Mutations in an antibody Fv designed against CutA

Target, the divalent-cation tolerance protein CutA from Rhabditida: MSILRVVYITVPNENVANTLARSFVEKKLAACVNIVSNVKSVYEWEGKLSEDNELLLIVKTQQSHLESLQEELKQNHPYEVPEFVALPIDYASEPYGKWMLEQTKNK

Starting Fv: VH: EVQLVESGGGVVQPGGSLRLSCVASGFTVSSANMNWVRQAPGKGLEWVAFVRVVGGDKYYAESVRGRFTISRDDSKNTVFLQMDSLRPEDTAIYYCAKQPYNGPRTASGLYFEHWGQGTLVTVSS VL: QSALTQPASVSGSPGQSITISCTGTTSDVIDLDFVSWYQQHPGKAPKAIIFDVSKRPSGISNRFSGSKFGNTASLTISGLQAEDEADYYCAAWGRRRATLFGGGTKVTVL

Backbone model:
Amino acid sequence: MSILRVVYITVPNENVANTLARSFVEKKLAACVNIVSNVKSVYEWEGKLSEDNELLLIVKTQQSHLESLQEELKQNHPYEVPEFVALPIDYASEPYGKWMLEQTKNK
Amino acid sequence: EVQLVESGGGVVQPGGSLRLSCVASGFTVSSANMNWVRQAPGKGLEWVAFVRVVGGDKYYAESVRGRFTISRDDSKNTVFLQMDSLRPEDTAIYYCAKQPYNGPRTASGLYFEHWGQGTLVTVSS
Amino acid sequence: QSALTQPASVSGSPGQSITISCTGTTSDVIDLDFVSWYQQHPGKAPKAIIFDVSKRPSGISNRFSGSKFGNTASLTISGLQAEDEADYYCAAWGRRRATLFGGGTKVTVL
């Protein structure tokens, strides 16, 4: 399914993870959100190495919803520049791909 | 030294308009999340609006959405609050408040580290 | 009704410790991991005394400490002094990037 997308988002704690995941599904911006605990994030900012414990959201959605999904993320994420990385799904099984489209269908 | 000086408060009738100014020194307003927070006489604090560093996105409390507009003018190092369709419940001291900016991947700036002295807005007949 | 509930007042004697609670009461409060506390003396602007639950801004006495358990944040003032008599507000991060304030607690030093 060329219009199917998976989005990676990192969050600082479970409350933010649950708030975003629930909002995405309730607003039909995502078919499913996996919440992966115990993610260690390593990065550099202004010459200083940082390490954070985070959670990873794996968001199953479609291309037409990416802007709305990003706007919902920006409004309800505590970071100044939340991670939002979308990848195309090259292949999904037909029943699952159909289900994703139905779950993200507005009306 | 960070300083925030509000001005533009006054007395206005219901339905009127005012524009508040907050002149900053000791930092550049475009490098921080700048906020307005108000306090009605004898009441608690209520967040009103902020403008984000990245992208200049603007956010508003539901009580003022559609009536108030936050903006900034980098050449004057100033933040504004345009208040339209004013109501008696908008009567308050309005504070300008600065949040720190500590980079893109942190929530460590979700507090008001510096406040101005406030400017009084009174909405009455 | 505030999204964060604080007691209206707390009192203590000089040298004692007092604790002010701040409890999330609506779904609008997303998380207390970013809770902050502000002190306000009469006629003055608020001043930040705690952020991120338990961190103190530069220049804030270590007599002020913060903690969180479940959906309740707490501010503790140890070694209570006359100058601590003020209003205290908690704030938390909420939906749509809102900051939500508690209703405030008046601290009286007896």

The site combined helical target residues (V16, T19, K74–N76), loops (P12, N13, H77–V81, E83) and strands (Y43, W45, E54). Initially, heavy CDR-H3 reached the strands and the P78–V81 loop, CDR-H2 lay by K74, light CDR-L1 covered N13–T19, and CDR-L3 followed Q75–E80. Fv residues are marked heavy or light and numbered sequentially along each chain; unmarked residues are the target's. All structures and binding effects here are model predictions, not experimental findings. Each trial was built on, and compared with, the best design so far, the incumbent.

Trial 1. With heavy Q99R/light D31S, computed binding went up, and the pair entered the incumbent. Heavy position 99, in CDR-H3, had no stable target contact as either residue. In CDR-L1, light D31 had hydrogen-bonded to N13 and N15 and rested against N15; the smaller, neutral serine kept only the N13 bond. These contacts did not explain the gain, and neither mutation could be credited alone.

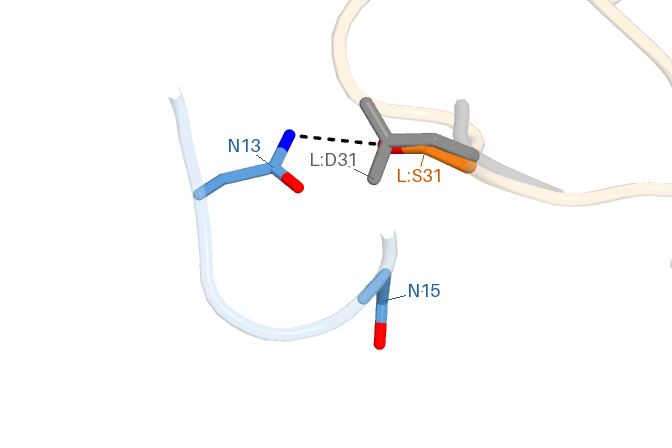
Light D31S beside target N13 and N15, with the old side chain gray, the new one orange and target residues blue. Only one of the repeated predictions is pictured each time, with dashes for its possible hydrogen bonds; a bond that most other predictions lack is treated as absent in the text.

Trial 2. Light S31E left computed binding about level, and serine stayed. Glutamate hydrogen-bonded to both N13 and N15, but neighboring light I30 lost its packing against V16 and T19, which may have offset the extra bond.

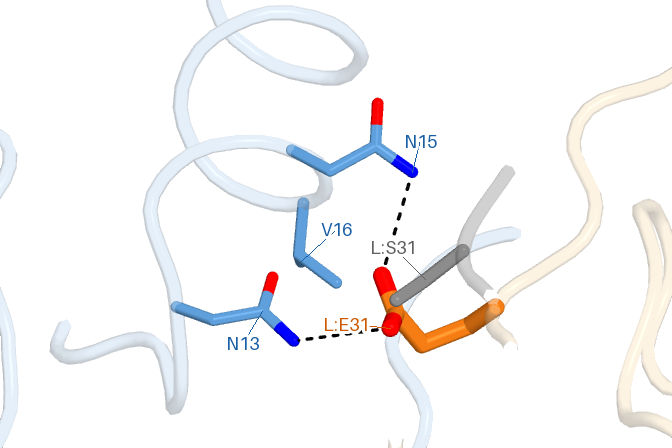
Light S31E with target N13, N15 and V16.

Trial 3. Light W93F raised computed binding and was carried forward. Like tryptophan, the phenylalanine in CDR-L3 packed against N76, H77 and P78, and light I30 now reached N76 too. The smaller, wholly nonpolar ring probably fitted this surface more easily.

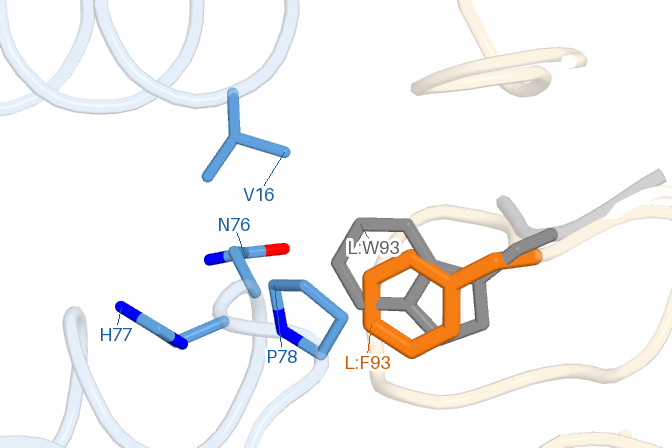
Light W93F with target V16, N76, H77 and P78.

Trial 4. Heavy Y101V made little difference to computed binding and was not kept. The CDR-H3 tyrosine had lain against E80, which valine only grazed. Heavy V54 gained packing on E80, perhaps compensating for the ring.

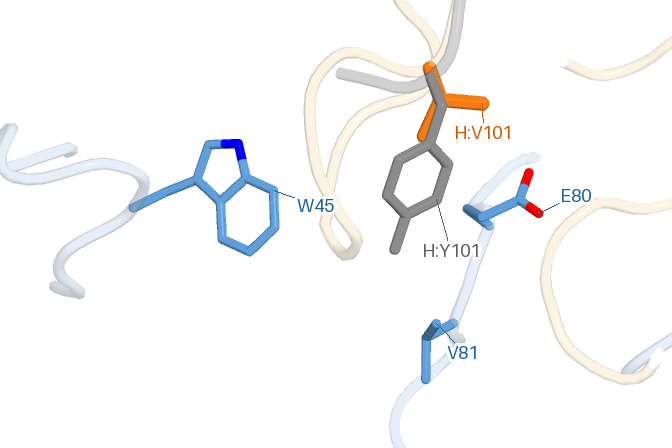
Heavy Y101V near target W45, E80 and V81.

Trial 5. Computed binding held steady with heavy Y59F, so the incumbent stood. In CDR-H2, tyrosine had only brushed K74 and Q75. Phenylalanine packed against Q75, while light R96 lost its hydrogen bond to that residue and a salt bridge to E72. The hydroxyl appeared dispensable.

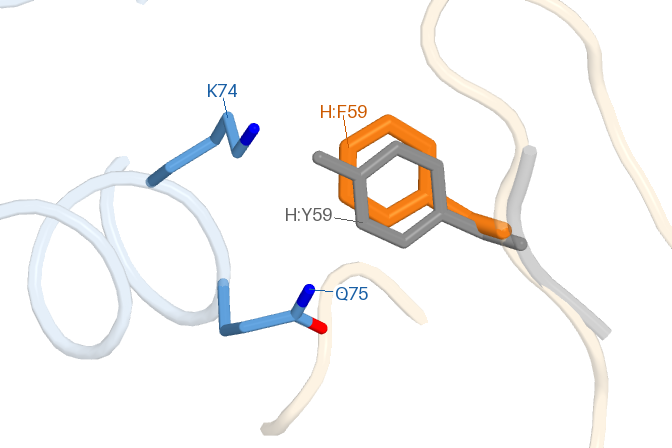
Heavy Y59F beside target K74 and Q75.

Trial 6. Heavy R105K/light F34R sent computed binding sharply down and was discarded. Heavy R105, in CDR-H3, had packed on Y43 and formed salt bridges with E54 and E83; light F34, in CDR-L1, had covered P12 and P78. The mutant could not be placed reliably on the target. Lysine lacks arginine's broad, flat charged group, and arginine is a poor substitute for a ring against prolines, so either mutation could have been responsible.

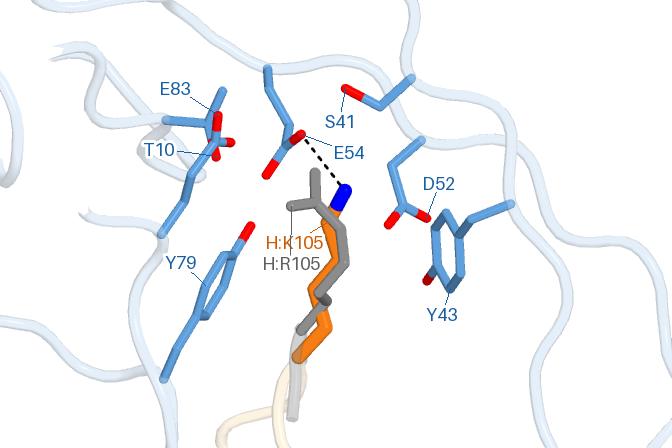
Heavy R105K with target residues including Y43, E54 and E83.

Trial 7. Heavy R105N lowered computed binding, and arginine remained. Asparagine packed against Y79 instead of Y43 and formed neither salt bridge. It was presumably too short, and lacked the charge, to engage E54 and E83.

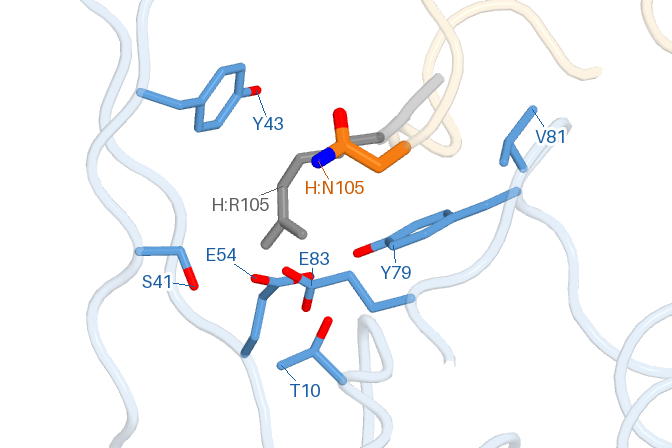
Heavy R105N among target Y43, E54, Y79 and E83.

Trial 8. Heavy G103D did not appreciably move computed binding and was set aside. The CDR-H3 glycine had scarcely met W45 and E80, whereas aspartate hydrogen-bonded to Y43 and packed on Y43 and W45. Light R96 meanwhile lost its E72 salt bridge and Q75 packing, possibly cancelling any benefit.

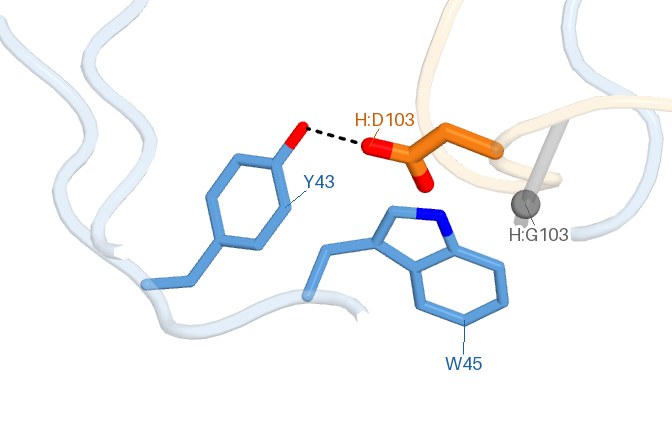
Heavy G103D beside target Y43 and W45.

Trial 9. Computed binding went down steeply with heavy D57N/R105N, which was dropped. Heavy N105 packed on Y43 but again formed no salt bridges. In CDR-H2, replacing heavy D57 with its neutral amide removed a salt bridge to K74 and left no lasting contact. The fall exceeded that with heavy R105N alone, suggesting that this charge pair also mattered.

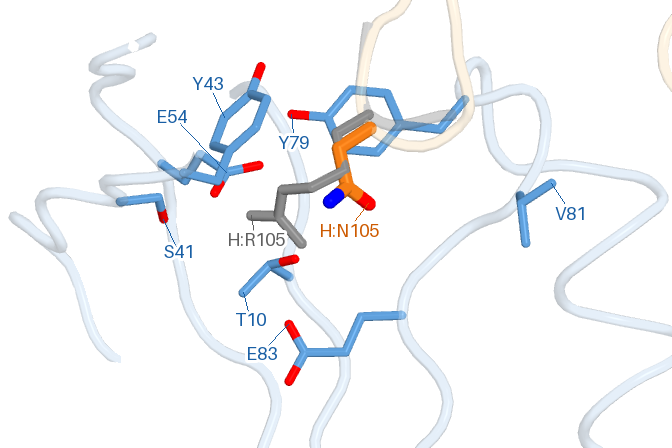
Heavy R105N, from the double mutant, with target Y43, E54, Y79 and E83.

Trial 10. Heavy G109I reduced computed binding, so glycine was retained. Neither residue made a persistent target contact, leaving the loss unexplained by the interface. A branched side chain may have disturbed the shape of CDR-H3.

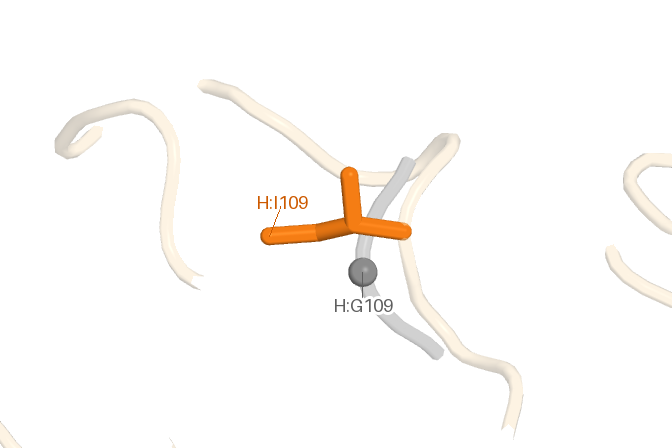
Heavy G109I, with no target residue close enough to be drawn.

Trial 11. With light F34G, computed binding went down and the incumbent held. Removing the ring abolished the packing on P12 and P78, and light S31 lost its bond to N13. The two prolines appeared to need a nonpolar partner.

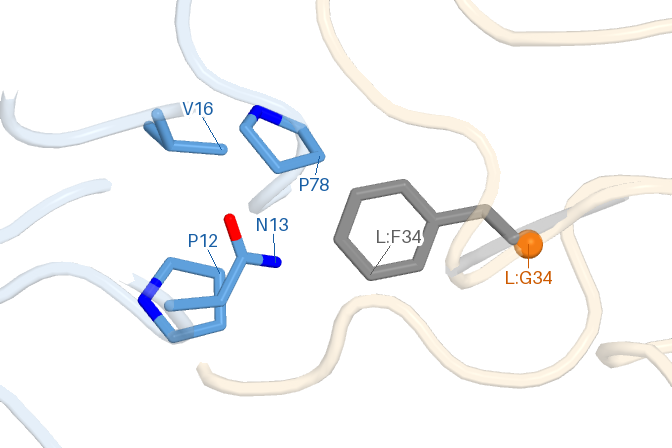
Light F34G with target P12, N13, V16 and P78.

Trial 12. Heavy Y59W/light R95Q left computed binding much as before and was not adopted. Tryptophan packed against K74 and Q75, which tyrosine had only skimmed, and hydrogen-bonded to Q75, while light R96 lost its own bond to Q75. Light position 95, in CDR-L3, stayed peripheral, lightly touching T19 and N76 as either residue.

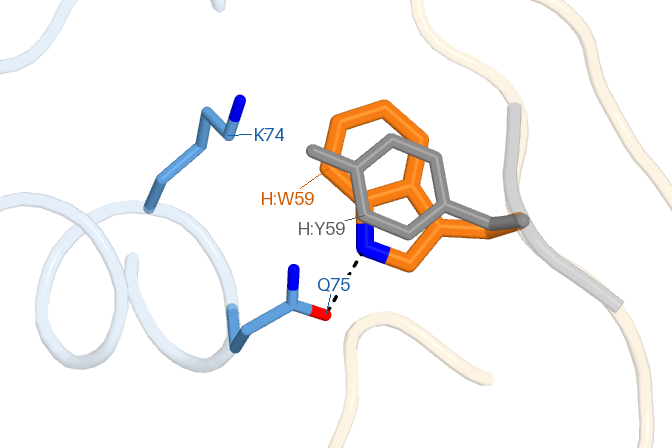
Heavy Y59W beside target K74 and Q75.

Trial 13. Computed binding was essentially unchanged by heavy R52H/light D33Y, and neither was kept. Heavy R52, in CDR-H2, had hydrogen-bonded to the backbone of Y79 and E80; histidine concentrated on E80, packing against it and bonding to its backbone and side chain. In CDR-L1, tyrosine exchanged the N13 hydrogen bond of light D33 for packing on N13 and N15. These trades may have balanced out.

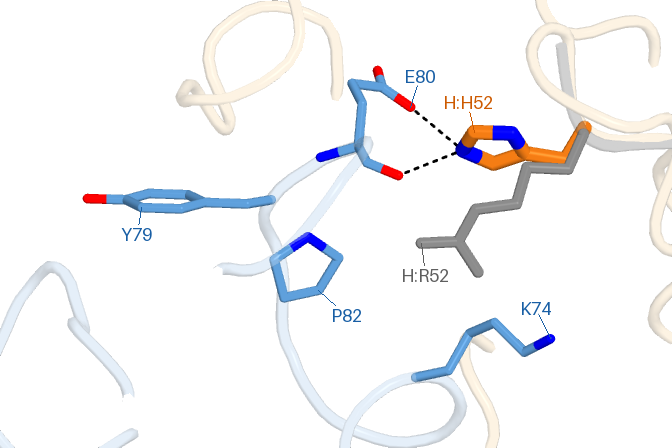
Heavy R52H with target K74, Y79, E80 and P82.

Trial 14. Heavy T106D brought computed binding down and was rejected. Both residues made only glancing contact with P78–E80 from CDR-H3, but light I30, S31 and F34 lost contacts with V16, N13 and P12, respectively. A negative charge near E80 may have been unfavorable, though the local contacts did not settle the cause.

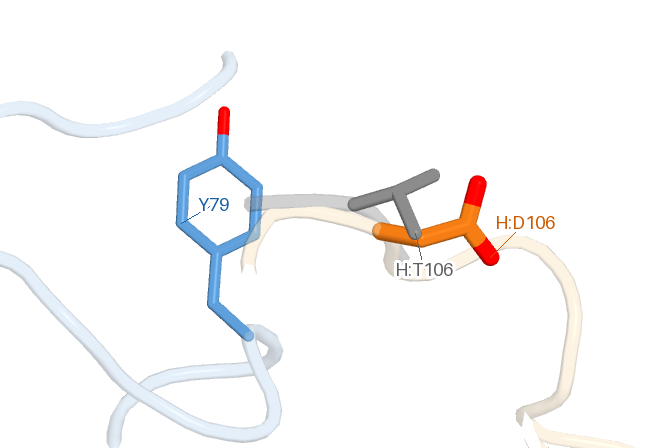
Heavy T106D near target Y79.

Trial 15. Computed binding went up with heavy G55E, which joined the incumbent. The CDR-H2 glycine had made no regular contact; glutamate formed a salt bridge with K74, already a partner of heavy D57. A second acid at this lysine was the likely source of the gain, which came although light R96 lost contacts with E72 and Q75.

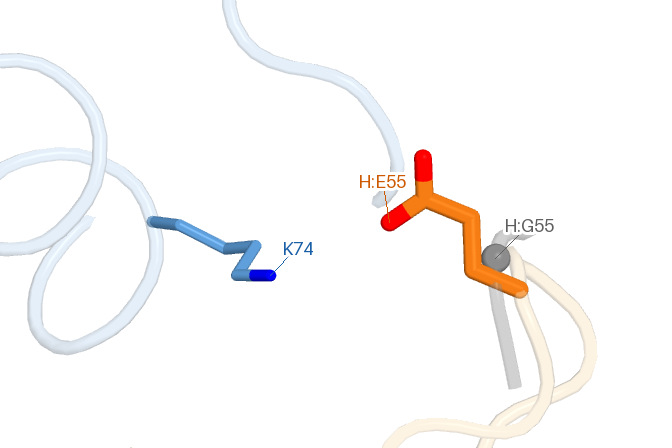
Heavy G55E beside target K74.

Trial 16. Light R97L decreased computed binding and was not retained. Leucine preserved this CDR-L3 position's packing and backbone hydrogen bond with Q75, but lost arginine's bonds to the backbone of K74, H77 and Y79. Arginine probably served to donate hydrogen bonds to these carbonyls, which a hydrocarbon side chain cannot do.

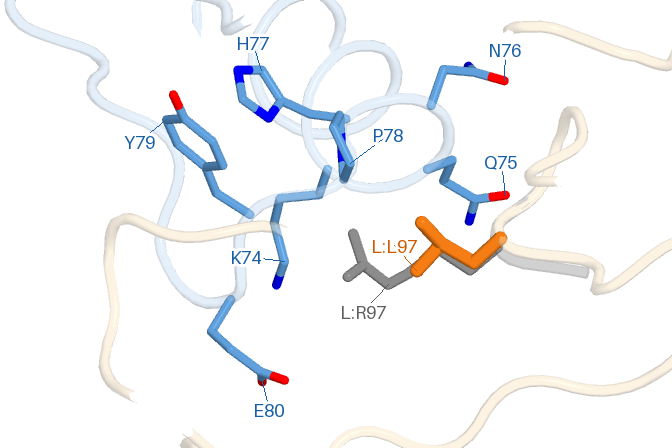
Light R97L along target K74–E80.

Trial 17. Computed binding went down with light F93Y, so phenylalanine stayed. Tyrosine kept the packing on N76–P78 and added hydrogen bonds to the backbone of N76 and H77, while light R97 lost its packing on Q75. Since phenylalanine also outperformed tryptophan, extra bulk or polarity seemed to cost more here than the new bonds returned.

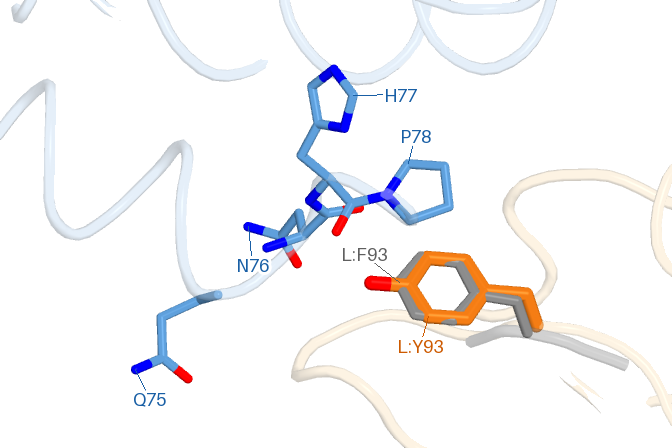
Light F93Y with target Q75, N76, H77 and P78.

The best design carried heavy G55E/Q99R and light D31S/W93F. Its computed binding was far above that of the starting Fv, and its interface was predicted with confidence.

Final Fv: VH: EVQLVESGGGVVQPGGSLRLSCVASGFTVSSANMNWVRQAPGKGLEWVAFVRVVEGDKYYAESVRGRFTISRDDSKNTVFLQMDSLRPEDTAIYYCAKRPYNGPRTASGLYFEHWGQGTLVTVSS VL: QSALTQPASVSGSPGQSITISCTGTTSDVISLDFVSWYQQHPGKAPKAIIFDVSKRPSGISNRFSGSKFGNTASLTISGLQAEDEADYYCAAFGRRRATLFGGGTKVTVL

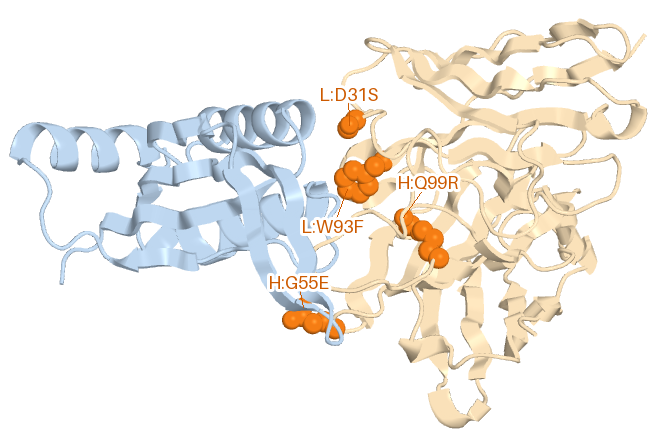
The whole final complex, with the target pale blue, the Fv pale orange and side chains that differ from the start as orange spheres.

Against this target, the predictions favored arginine at heavy 105 to span E54 and E83, acids at heavy 55 and probably 57 to pair with K74, and arginine at light 97 to bond to the K74, H77 and Y79 backbone. They favored phenylalanine at light 93 against N76–P78, and at light 34 against P12 and P78. Heavy 59, 101 and 103 and light 31 tolerated substitution, but added contacts there brought no predicted gain. The predictions argued against removing the key charges or the light F34 ring, a larger or more polar ring at light 93, aspartate at heavy 106, and isoleucine in place of heavy G109.